# An antibody Fv on a leucine-rich repeat surface protein: a case study in side-chain recognition

One phenylalanine gave this binding site its character: in the predicted complex, both chains of the antibody reached it. It lies in a loop of the target, a BspA family leucine-rich repeat surface protein from bacteria. The binder is an antibody Fv, a VH paired with a VL. Every structure and every ranking described here was inferred by computation, and nothing was measured at the bench.

Target sequence: MKHKPTNVFELKELVRNEKINLGDIDTSNVGSFGLLFQNSTRKDFSGIETWGTSNVTYMVGTFSGAKHFNQDISSWDVSNVFEMSNMFLDADSFNQVVKWLGCS

Starting design: VH: EVQLVESGGGLVQPGKSLKLSCEASGFTVSDNNMHWVRQAPGRGLESVAYIGSIRGRIKYADAVKGRFTVSRDNAKNLLFLQMNILKSEDTAMYYCARDHNSGFYWGQGTMVTVSS VL: DIQMTQSPSSLPASLGDRVTINCQASQDVGYALNWYQQKPGKAPKLLIYYLDSLADGVPSRFSGSGSGRDSSFTISSLESEDIGSYYCQQAYTELSTFGPGTKLEIK

A model of the two together, with the target as the first chain:
Amino acid sequence: MKHKPTNVFELKELVRNEKINLGDIDTSNVGSFGLLFQNSTRKDFSGIETWGTSNVTYMVGTFSGAKHFNQDISSWDVSNVFEMSNMFLDADSFNQVVKWLGCS
Amino acid sequence: EVQLVESGGGLVQPGKSLKLSCEASGFTVSDNNMHWVRQAPGRGLESVAYIGSIRGRIKYADAVKGRFTVSRDNAKNLLFLQMNILKSEDTAMYYCARDHNSGFYWGQGTMVTVSS
Amino acid sequence: DIQMTQSPSSLPASLGDRVTINCQASQDVGYALNWYQQKPGKAPKLLIYYLDSLADGVPSRFSGSGSGRDSSFTISSLESEDIGSYYCQQAYTELSTFGPGTKLEIK
């Protein structure tokens, strides 16, 4: 892992750089994905499926307006997430069946 | 139009019980994280209870654990706060709040006064 | 638990002043930081959400800034209708925590 951010702001700066491979980011020290890819122009989300998410509690608007996002993230552990409102709002390309989205 | 209307407040003696109700319209209570927040006269805002939409998890402030119970009636779109063993320090305005995307949407509150 | 502090606790200011209220969280809350105005006898009103986003219908003289540990709320030019109490709130945990409040008064 080339990058080990400690908060969502550091992580957001990393993911805004489209030359960084998302699979090179160690997310284990980040507890929030709030607004992480808000209005992102990134087209290549490969590697995001490998992110460690078990310590994440907050995913409000994570992909809001990320118009090219369509990566399968069913592998994510969202058992500690209590808030994911607007996670895919205006994510125009998103067309995945994500098992944990319909779970109540 | 979204509305939250609290009721059930009043004057009660220490050690007694009171049940607050919150009637929600314009949204579904079970689809939202719902909160009870109180404010003692001249004091700040204090979270009292939480009931979550995703897994129905319930959390209480330490000051009310074991005495207060939050619940909802999904068919009637109601949120409740059962308050047992009331103390003078529970005297406050009690607000029902909806956490919707971008912060709390509040009702007008119902006043609870605990006095001998 | 996440503790929230605010400074100052009381803020006398003149009309037209630039007013800043600070909020500190005991741990990083990311973007889950909101600001509320409460006028006497009224329910709190959301002003700022997600750290720095302006709520609908809120005048542009209000703003938020900062980080998940240290945030600020600013009124660029104080108006008489801005008198009241201001609260920061962490919304990072299920049971959220409010700052102790700042009472804004015209001197």
């Amino acid at each position: 892992m080339k990058h080990k951010p400690t908060n969502v702001f550091e992580l957001k700066e990393l993911v805004r750089n489209e030359k960084i491979n998302l699979g090179d980011i160690d997310t284990s020290n980040v507890g929030s994905f709030g607004l992480l890819f808000q209005n992102s122009t990134r087209k290549d989300f490969s590697g995001i499926e490998t992110w460690g998410t078990s310590n994440v509690t907050y995913m409000v608007g994570t992909f809001s307006g990320a118009k090219h996002f369509n990566q399968d993230i069913s592998s994510w552990d969202v058992s500690n997430v209590f808030e994911m409102s607007n996670m895919f709002l205006d994510a125009d390309s998103f067309n995945q069946v994500v098992k944990w989205l319909g779970c109540s | 139009e979204v509305q939250l209307v609290e009721s059930g407040g009043g004057l009660v003696q220490p050690g007694k019980s009171l049940k607050l109700s919150c009637e929600a319209s314009g949204f579904t209570v079970s689809d939202n994280n719902m909160h009870w927040v109180r404010q003692a006269p001249g004091r700040g805002l204090e979270s009292v209870a939480y009931i979550g939409s995703i897994r129905g998890r319930i959390k209480y402030a330490d000051a009310v654990k074991g005495r207060f119970t939050v619940s909802r009636d999904n068919a009637k779109n109601l949120l409740f706060l059962q308050m047992n063993i009331l103390k003078s320090e529970d005297t406050a305005m009690y607000y029902c709040a909806r956490d919707h995307n971008s912060g709390f949407y509040w009702g007008q509150g119902t006043m609870v006064t605990v006095s001998s | 638990d996440i503790q929230m502090t605010q400074s100052p606790s009381s803020l006398p200011a003149s009309l037209g002043d630039r007013v800043t209220i600070n909020c500190q969280a005991s741990q990083d809350v990311g973007y889950a930081l909101n600001w509320y105005q409460q006028k006497p006898g009224k329910a709190p009103k959301l002003l700022i959400y997600y750290l720095d986003s302006l709520a609908d219908g809120v005048p542009s003289r209000f703003s938020g800034s900062g980080s998940g540990r240290d945030s600020s709320f600013t009124i660029s030019s104080l108006e008489s209708e801005d008198i009241g109490s201001y609260y920061c709130q962490q919304a990072y945990t299920e049971l959220s925590t409010f700052g102790p409040g700042t009472k804004l008064e015209i001197k």

Numbering runs sequentially along each chain as shown, not by an antibody scheme. The prefixes H: and L: mark the binder's heavy and light chains; a residue without a prefix belongs to the target.

The phenylalanine is Phe82. In the starting design, the side chain of H:Asn33 hydrogen-bonded to its backbone and also to Glu83, while H:Ile54 and L:Glu94 lay against it. H:Arg55 hydrogen-bonded to the backbone of Val78, Ser79 and Val81. Elsewhere, L:Tyr31 covered Val8, Phe9 and Lys12 on a helix, plus Leu35 in a loop. L:Tyr50 met Leu35 and Val60, and L:Tyr92 met Gly31, Ser32 and Tyr58.

The starting design was the first baseline. A mutant replaced it only by ranking better.

## 1. L:Ala91Ile

This mutant carried one swap, in CDR-L3. It ranked worse, so the baseline stayed. Alanine had made only slight contact with Tyr58 and Phe82, and isoleucine did no more. A new hydrogen bond from L:Asp28 to Asn7 did not make up the difference. The added bulk may have suited this spot poorly, though the contacts do not show it.

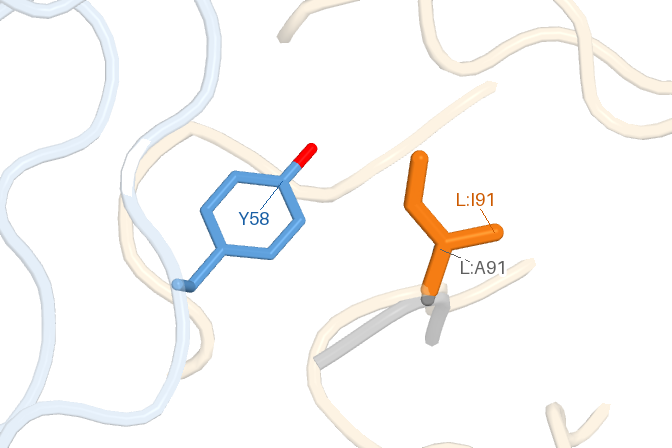
L:Ala91Ile beside Tyr58, with the old side chain in gray, the new one in orange and the target in blue. Each close-up shows one of several predicted models, with close polar atoms joined by dashes; the text goes by what most predictions agree on, which may be fewer bonds.

## 2. L:Tyr31Pro/L:Thr93Tyr

Here one swap fell in CDR-L1 and the other in CDR-L3. Together they were predicted to be severely damaging, and neither was kept. L:Tyr31 had rested on Val8, Phe9, Lys12 and Leu35, whereas L:Thr93 had only grazed Phe82. The mutant gave no reliable pose, so its new contacts cannot be read. Loss of the aromatic ring at L:31 is a plausible contributor.

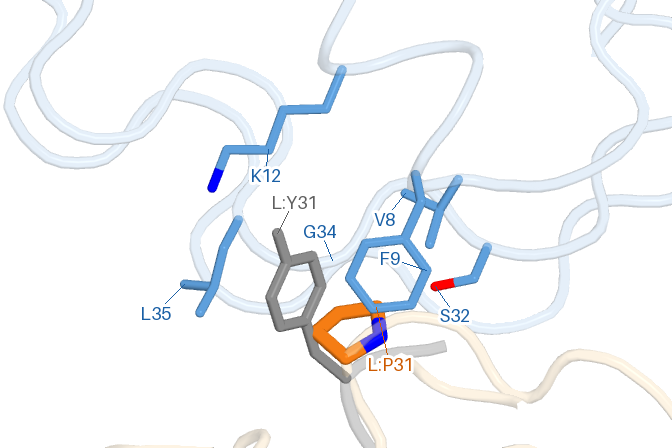
L:Tyr31Pro near Val8, Phe9, Lys12, Ser32, Gly34 and Leu35.

## 3. H:Ile54Leu/L:Tyr31Phe/L:Thr93Gln

These swaps touched CDR-H2, CDR-L1 and CDR-L3. The mutant ranked far worse, and the baseline was unchanged. Yet the contacts looked much the same: H:Leu54 still met Phe82 and Met84, L:Phe31 still covered Val8, Phe9, Lys12 and Leu35, and L:Gln93 still brushed Phe82. H:Asn101 even gained contact with Ser85. Nothing in this picture explains the large drop, and no single swap can be blamed.

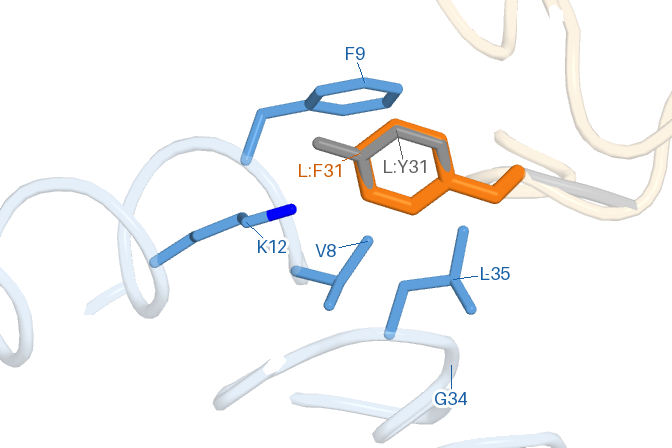
L:Tyr31Phe over Val8, Phe9, Lys12, Gly34 and Leu35.

## 4. H:Arg55Met

A single swap in CDR-H2 made this mutant. It was predicted to bind far more weakly than the baseline, which was retained. The arginine had hydrogen-bonded to the backbone of Val78, Ser79 and Val81 and rested on Ser79. Methionine's side chain cannot supply an equivalent set of hydrogen bonds, which may have contributed. Without a dependable pose, however, the contacts do not settle the cause.

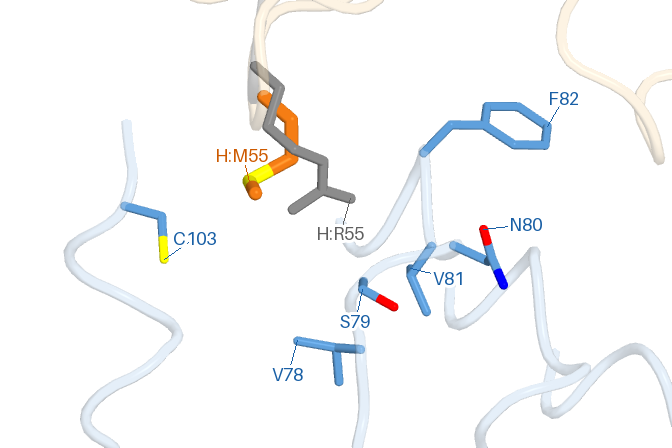
H:Arg55Met near Val78, Ser79, Asn80, Val81, Phe82 and Cys103.

## 5. L:Asp28Asn/L:Leu51Tyr/L:Thr93Ser

All three swaps were in the light chain, in CDR-L1, CDR-L2 and CDR-L3. The predicted effect was strongly negative, and none was carried forward. Contact had, if anything, grown: L:Asn28 sat more firmly on Asn7 and Phe9 than the aspartate had, L:Tyr51 kept its place on Phe9, and L:Ser67 joined it there. L:Ser93 touched Phe82 as lightly as threonine had. The contacts leave the result unexplained.

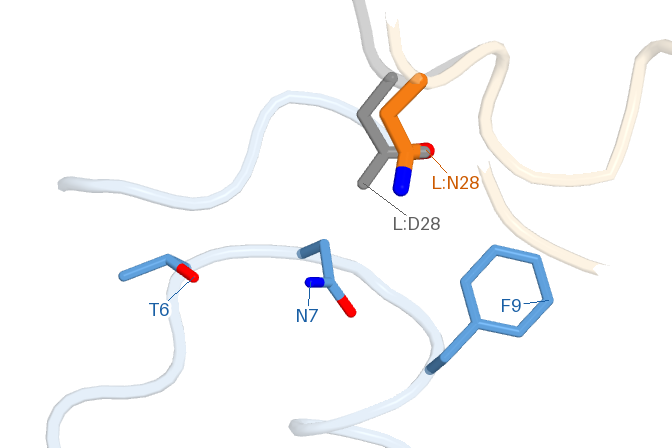
L:Asp28Asn beside Thr6, Asn7 and Phe9.

## 6. H:Arg55Ala/L:Asp28Asn/L:Thr93Asn

This mutant joined a CDR-H2 swap to swaps in CDR-L1 and CDR-L3. It ranked far worse than the unchanged baseline. Alanine is much smaller than arginine and its side chain cannot hydrogen-bond, so the links to the backbone of Val78, Ser79 and Val81 were probably missed. The two light-chain positions had made only light contact, with Asn7 and Phe9 and with Phe82. The pose was too uncertain to apportion blame.

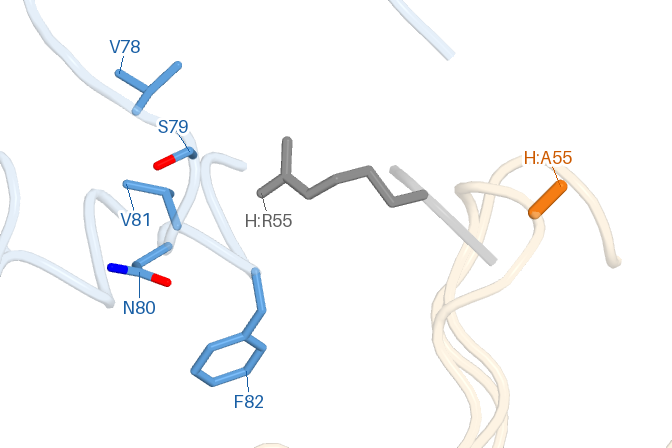
H:Arg55Ala, laid onto the earlier design's pose, near Val78, Ser79, Asn80, Val81 and Phe82.

## 7. H:Ile54Phe/L:Tyr92Pro/L:Glu94Asn

The swaps lay in CDR-H2 and at two places in CDR-L3. In combination they were predicted to be highly damaging, leaving the baseline as it was. H:Ile54 had sat on Phe82 and Met84, and L:Glu94 on Phe82. L:Tyr92 had met Gly31, Ser32 and Tyr58 and hydrogen-bonded to the backbone of Gly31. Proline offers no aromatic ring to replace the tyrosine's, one possible factor among several. The new pose could not be trusted.

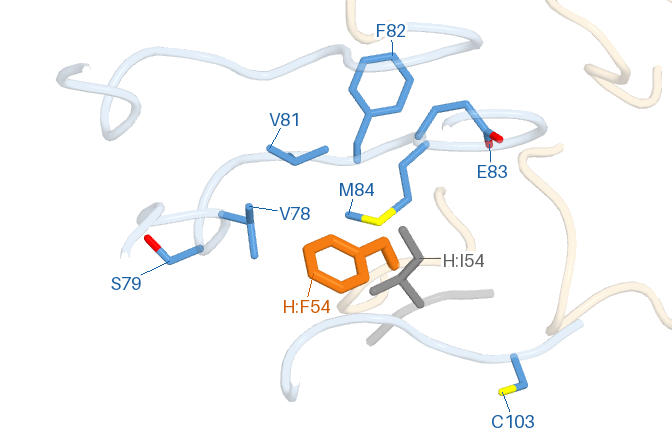
H:Ile54Phe near Val78, Ser79, Val81, Phe82, Glu83, Met84 and Cys103.

## 8. L:Tyr31Arg/L:Ala32Met/L:Tyr50Leu

Two neighboring swaps in CDR-L1 were paired with one in CDR-L2. The mutant ranked far below the baseline, and all three were dropped. Before the change, L:Tyr31 covered Val8, Phe9, Lys12 and Leu35, L:Ala32 touched Tyr58, and L:Tyr50 met Leu35 and Val60. Arginine would have brought positive charge toward Lys12, a likely handicap. With no credible pose, the separate effects stay unknown.

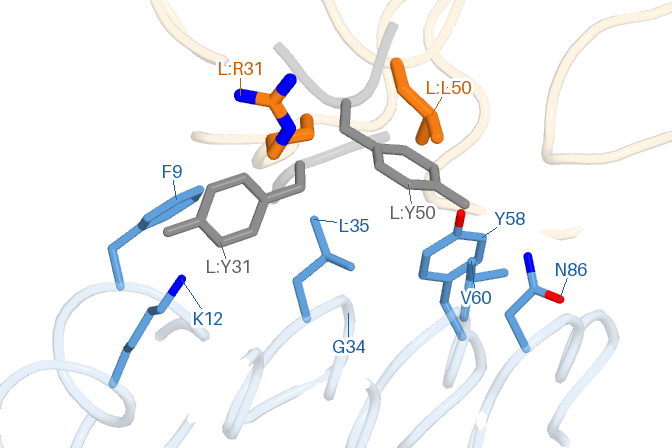
L:Tyr31Arg and L:Tyr50Leu near Phe9, Lys12, Gly34, Leu35, Tyr58, Val60 and Asn86.

## 9. L:Tyr31Thr

Only CDR-L1 was altered here, by one swap. It was predicted to bind far more weakly, and the baseline stood. Since nothing else changed, the loss belongs to this position. Tyrosine had spread over Val8, Phe9, Lys12 and Leu35; threonine is smaller and has no ring, so it probably could not cover the same surface. No firm pose was available to confirm that.

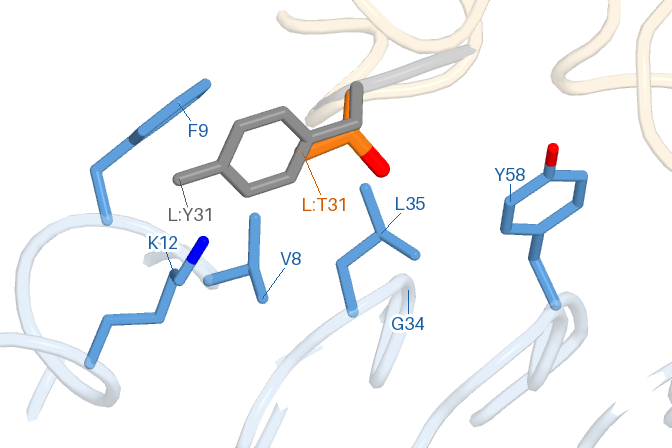
L:Tyr31Thr near Val8, Phe9, Lys12, Gly34, Leu35 and Tyr58.

## 10. H:Asn101Lys/L:Tyr31Thr/L:Ala91Val

This mutant combined swaps in CDR-H3, CDR-L1 and CDR-L3. It ranked far worse, and the baseline did not move. L:Tyr31Thr had already proved severely damaging alone, so it probably accounts for much of the loss. H:Asn101 had hydrogen-bonded to Asn86, and L:Ala91 had lightly touched Tyr58 and Phe82. What their replacements did cannot be told, for the predicted pose was unreliable.

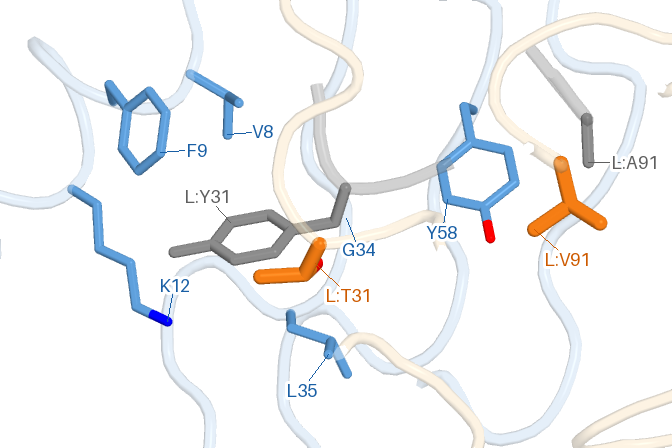
L:Tyr31Thr and L:Ala91Val near Val8, Phe9, Lys12, Gly34, Leu35 and Tyr58.

## 11. L:Tyr92Phe

One swap was made, in CDR-L3. It was predicted to be advantageous and was carried forward, giving a new baseline. Phenylalanine kept the contacts with Gly31, Ser32 and Tyr58 but gave up the hydrogen bond to the backbone of Gly31. The aromatic surface therefore seems to matter more here than the hydroxyl group.

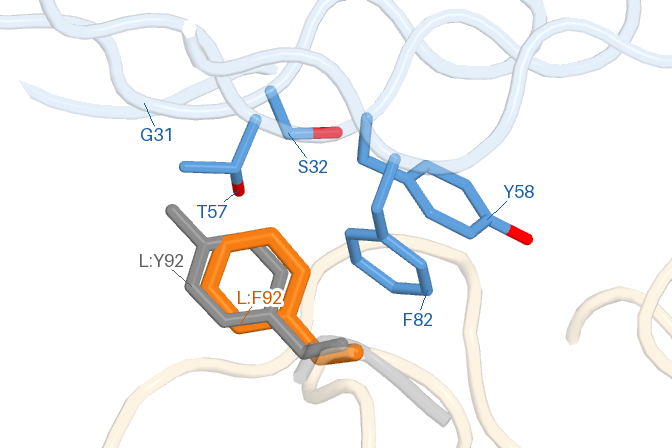
L:Tyr92Phe near Gly31, Ser32, Thr57, Tyr58 and Phe82.

## 12. L:Gly30Leu/L:Tyr31Asn

Adjacent CDR-L1 residues were swapped in the new baseline. The predicted effect was strongly negative, and L:Tyr92Phe remained the only change kept. L:Leu30 gained contact with Val8, Phe9 and Gly34, but L:Asn31 held only Leu35, losing Val8, Phe9 and the hydrogen bond to Lys12. L:Tyr50 also lost Leu35, L:Leu51 lost Phe9, and H:Arg55 lost its bond to the backbone of Val81. New contacts from H:Arg57 to Asn80 and L:Asp28 to Phe9 did not compensate. Asparagine's lack of an aromatic ring probably contributed.

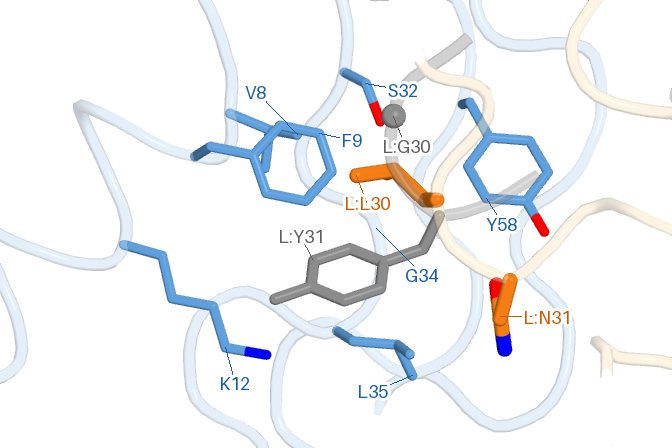
L:Tyr31Asn and L:Gly30Leu near Val8, Phe9, Lys12, Ser32, Gly34, Leu35 and Tyr58.

## 13. L:Asp28Trp/L:Ala32Pro/L:Tyr50Thr

Two swaps fell in CDR-L1 and one in CDR-L2. The mutant ranked far worse and was set aside. L:Trp28 reached Asn7, Val8 and Ser32, and L:Pro32 stayed on Tyr58. L:Thr50, however, lost Leu35 and Val60 and only skimmed Tyr58, while L:Tyr31 lost Lys12 and L:Leu51 lost Phe9. Threonine's smaller side chain may explain the gap at L:50, but not necessarily the whole result.

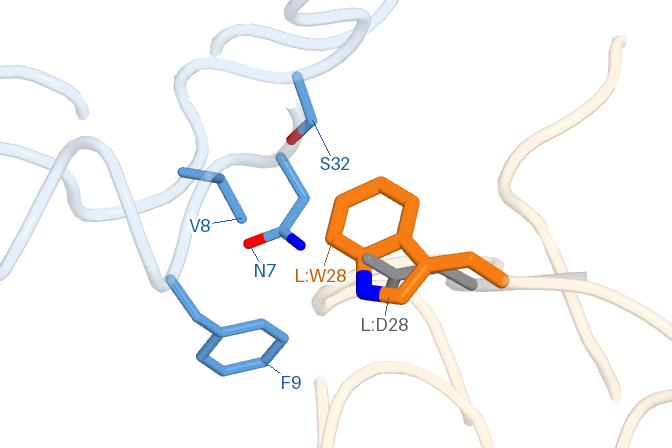
L:Asp28Trp near Asn7, Val8, Phe9 and Ser32.

## 14. H:Arg55Leu/H:Asp99Thr/L:Ser96Lys

These swaps were in CDR-H2, CDR-H3 and CDR-L3. The mutant ranked better, and all three joined the baseline. H:Leu55 exchanged the arginine's backbone hydrogen bonds for contact with Asn80, Val81 and Phe82. H:Thr99 touched Glu83 only lightly, and L:Lys96 did the same at Phe82. H:Ile54 gained Glu83, and L:Tyr50 a hydrogen bond to Asn86. Removing the negative charge of H:Asp99 from near Glu83 plausibly helped, but the gain belongs to the group.

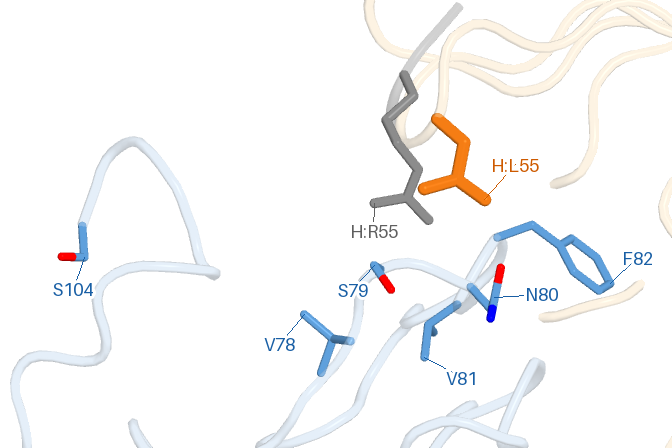
H:Arg55Leu near Val78, Ser79, Asn80, Val81, Phe82 and Ser104.

## 15. H:Phe104Leu/L:Tyr50Leu

One swap lay in CDR-H3, the other in CDR-L2. The pair was predicted to bind more tightly, and both entered the baseline. H:104 had no lasting contact with the target before or after. L:Leu50 lost the hydrogen bond to Asn86 but kept Leu35 and Val60 and added Tyr58. A nonpolar side chain suits those neighbors, although the pair was not separated.

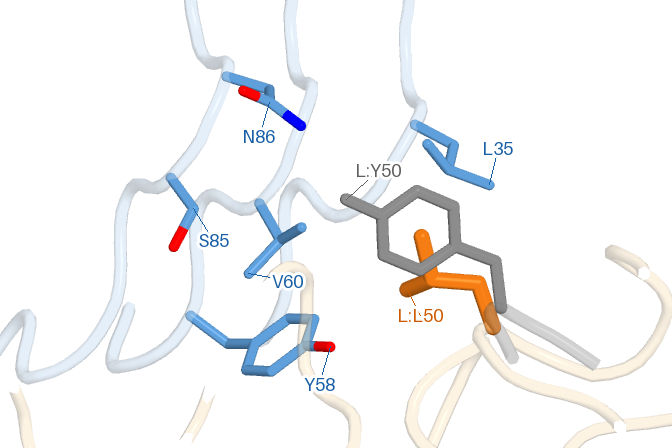
L:Tyr50Leu near Leu35, Tyr58, Val60, Ser85 and Asn86.

## 16. H:Ser102Asn/L:Gly30Val

CDR-H3 and CDR-L1 each took one swap. The mutant was predicted to be far weaker, and the baseline held. H:Asn102 kept the serine's hydrogen bond to Tyr58 but lost contact with Val60. L:Val30 settled on Val8 and Phe9, while L:Tyr31 lost Val8 and Lys12, and L:Leu50 lost Tyr58. The bulkier side chain at L:30 may have disturbed its neighbor, but the two swaps cannot be told apart.

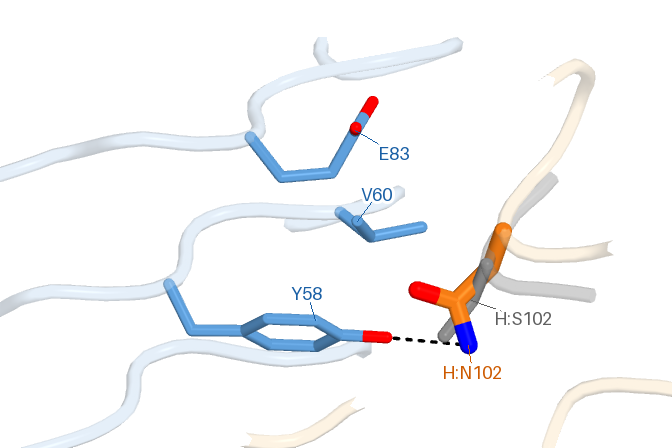
H:Ser102Asn near Tyr58, Val60 and Glu83.

## 17. H:Ser102Arg/L:Leu51Ile

This time the swaps were in CDR-H3 and CDR-L2. The mutant ranked worse, and neither was adopted. H:Arg102 lost both the hydrogen bond to Tyr58 and the contact with Val60, finding no lasting partner on the target. L:Ile51 touched Phe9 as faintly as leucine had. The much larger, charged arginine was probably a poor replacement for serine, though the swaps were not tested apart.

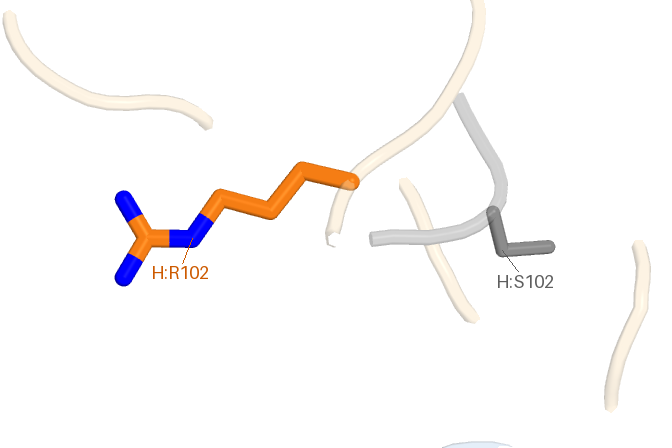
H:Ser102Arg, with the old binder laid onto the new pose and no target residue close enough to be drawn.

## 18. H:Ile54Leu/H:Leu55Arg/L:Ala91Gly

Two neighboring swaps in CDR-H2 accompanied one in CDR-L3. The combination was predicted to be tolerated, ranking about level with the baseline, which was kept. H:Leu54 met Phe82 and Met84 instead of Glu83. H:Arg55 regained its hydrogen bonds to the backbone of Val78, Ser79 and Val81, giving up Asn80, Val81 and Phe82 as packing partners. L:Gly91 still made slight contact with Tyr58 and Phe82, and L:Leu50 lost Tyr58. Polar and nonpolar contacts may have roughly offset each other.

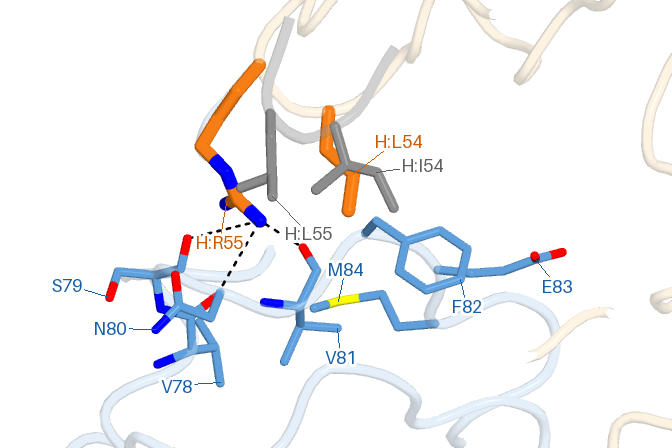
H:Leu55Arg and H:Ile54Leu near Val78, Ser79, Asn80, Val81, Phe82, Glu83 and Met84.

## The final design

The overall best was the baseline set by H:Phe104Leu/L:Tyr50Leu, which also carried H:Arg55Leu, H:Asp99Thr, L:Tyr92Phe and L:Ser96Lys. It ranked far better than the starting design, with a confidently predicted interface.

Final design: VH: EVQLVESGGGLVQPGKSLKLSCEASGFTVSDNNMHWVRQAPGRGLESVAYIGSILGRIKYADAVKGRFTVSRDNAKNLLFLQMNILKSEDTAMYYCARTHNSGLYWGQGTMVTVSS VL: DIQMTQSPSSLPASLGDRVTINCQASQDVGYALNWYQQKPGKAPKLLIYLLDSLADGVPSRFSGSGSGRDSSFTISSLESEDIGSYYCQQAFTELKTFGPGTKLEIK

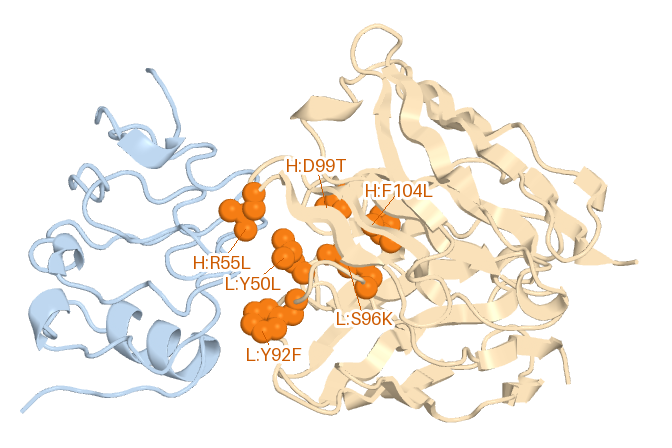
The whole final complex, with the target in pale blue, the binder in pale orange and the side chains that differ from the start as orange spheres.

## What this target wants from a binder

The predictions favor a large aromatic side chain at L:31, over Val8, Phe9, Lys12 and Leu35. Threonine alone was severely damaging, and proline, arginine and asparagine all appeared in failed combinations. Phenylalanine kept the contacts but also failed in company, so the hydroxyl's role is open. At L:92, phenylalanine is favored beside Gly31, Ser32 and Tyr58.

L:50 appears to suit leucine against Leu35, Tyr58 and Val60, though leucine succeeded in one combination and failed in another. L:91 is best kept small: isoleucine alone ranked worse, while glycine belonged to a tolerated mutant.

Around Phe82, H:55 accepted leucine or arginine in combinations of similar rank, but methionine alone was severely damaging in the original background. H:54 is best kept as isoleucine; leucine had mixed results in company. Near Glu83, avoiding a negative charge at H:99 is sensible but unproven in isolation. Serine at H:102 is the safer choice for Tyr58 and Val60, since neither asparagine nor arginine helped. The remaining light-chain swaps, at L:28, L:30, L:32, L:51 and L:93, were never tested alone, and the predictions offer no reason to change those positions.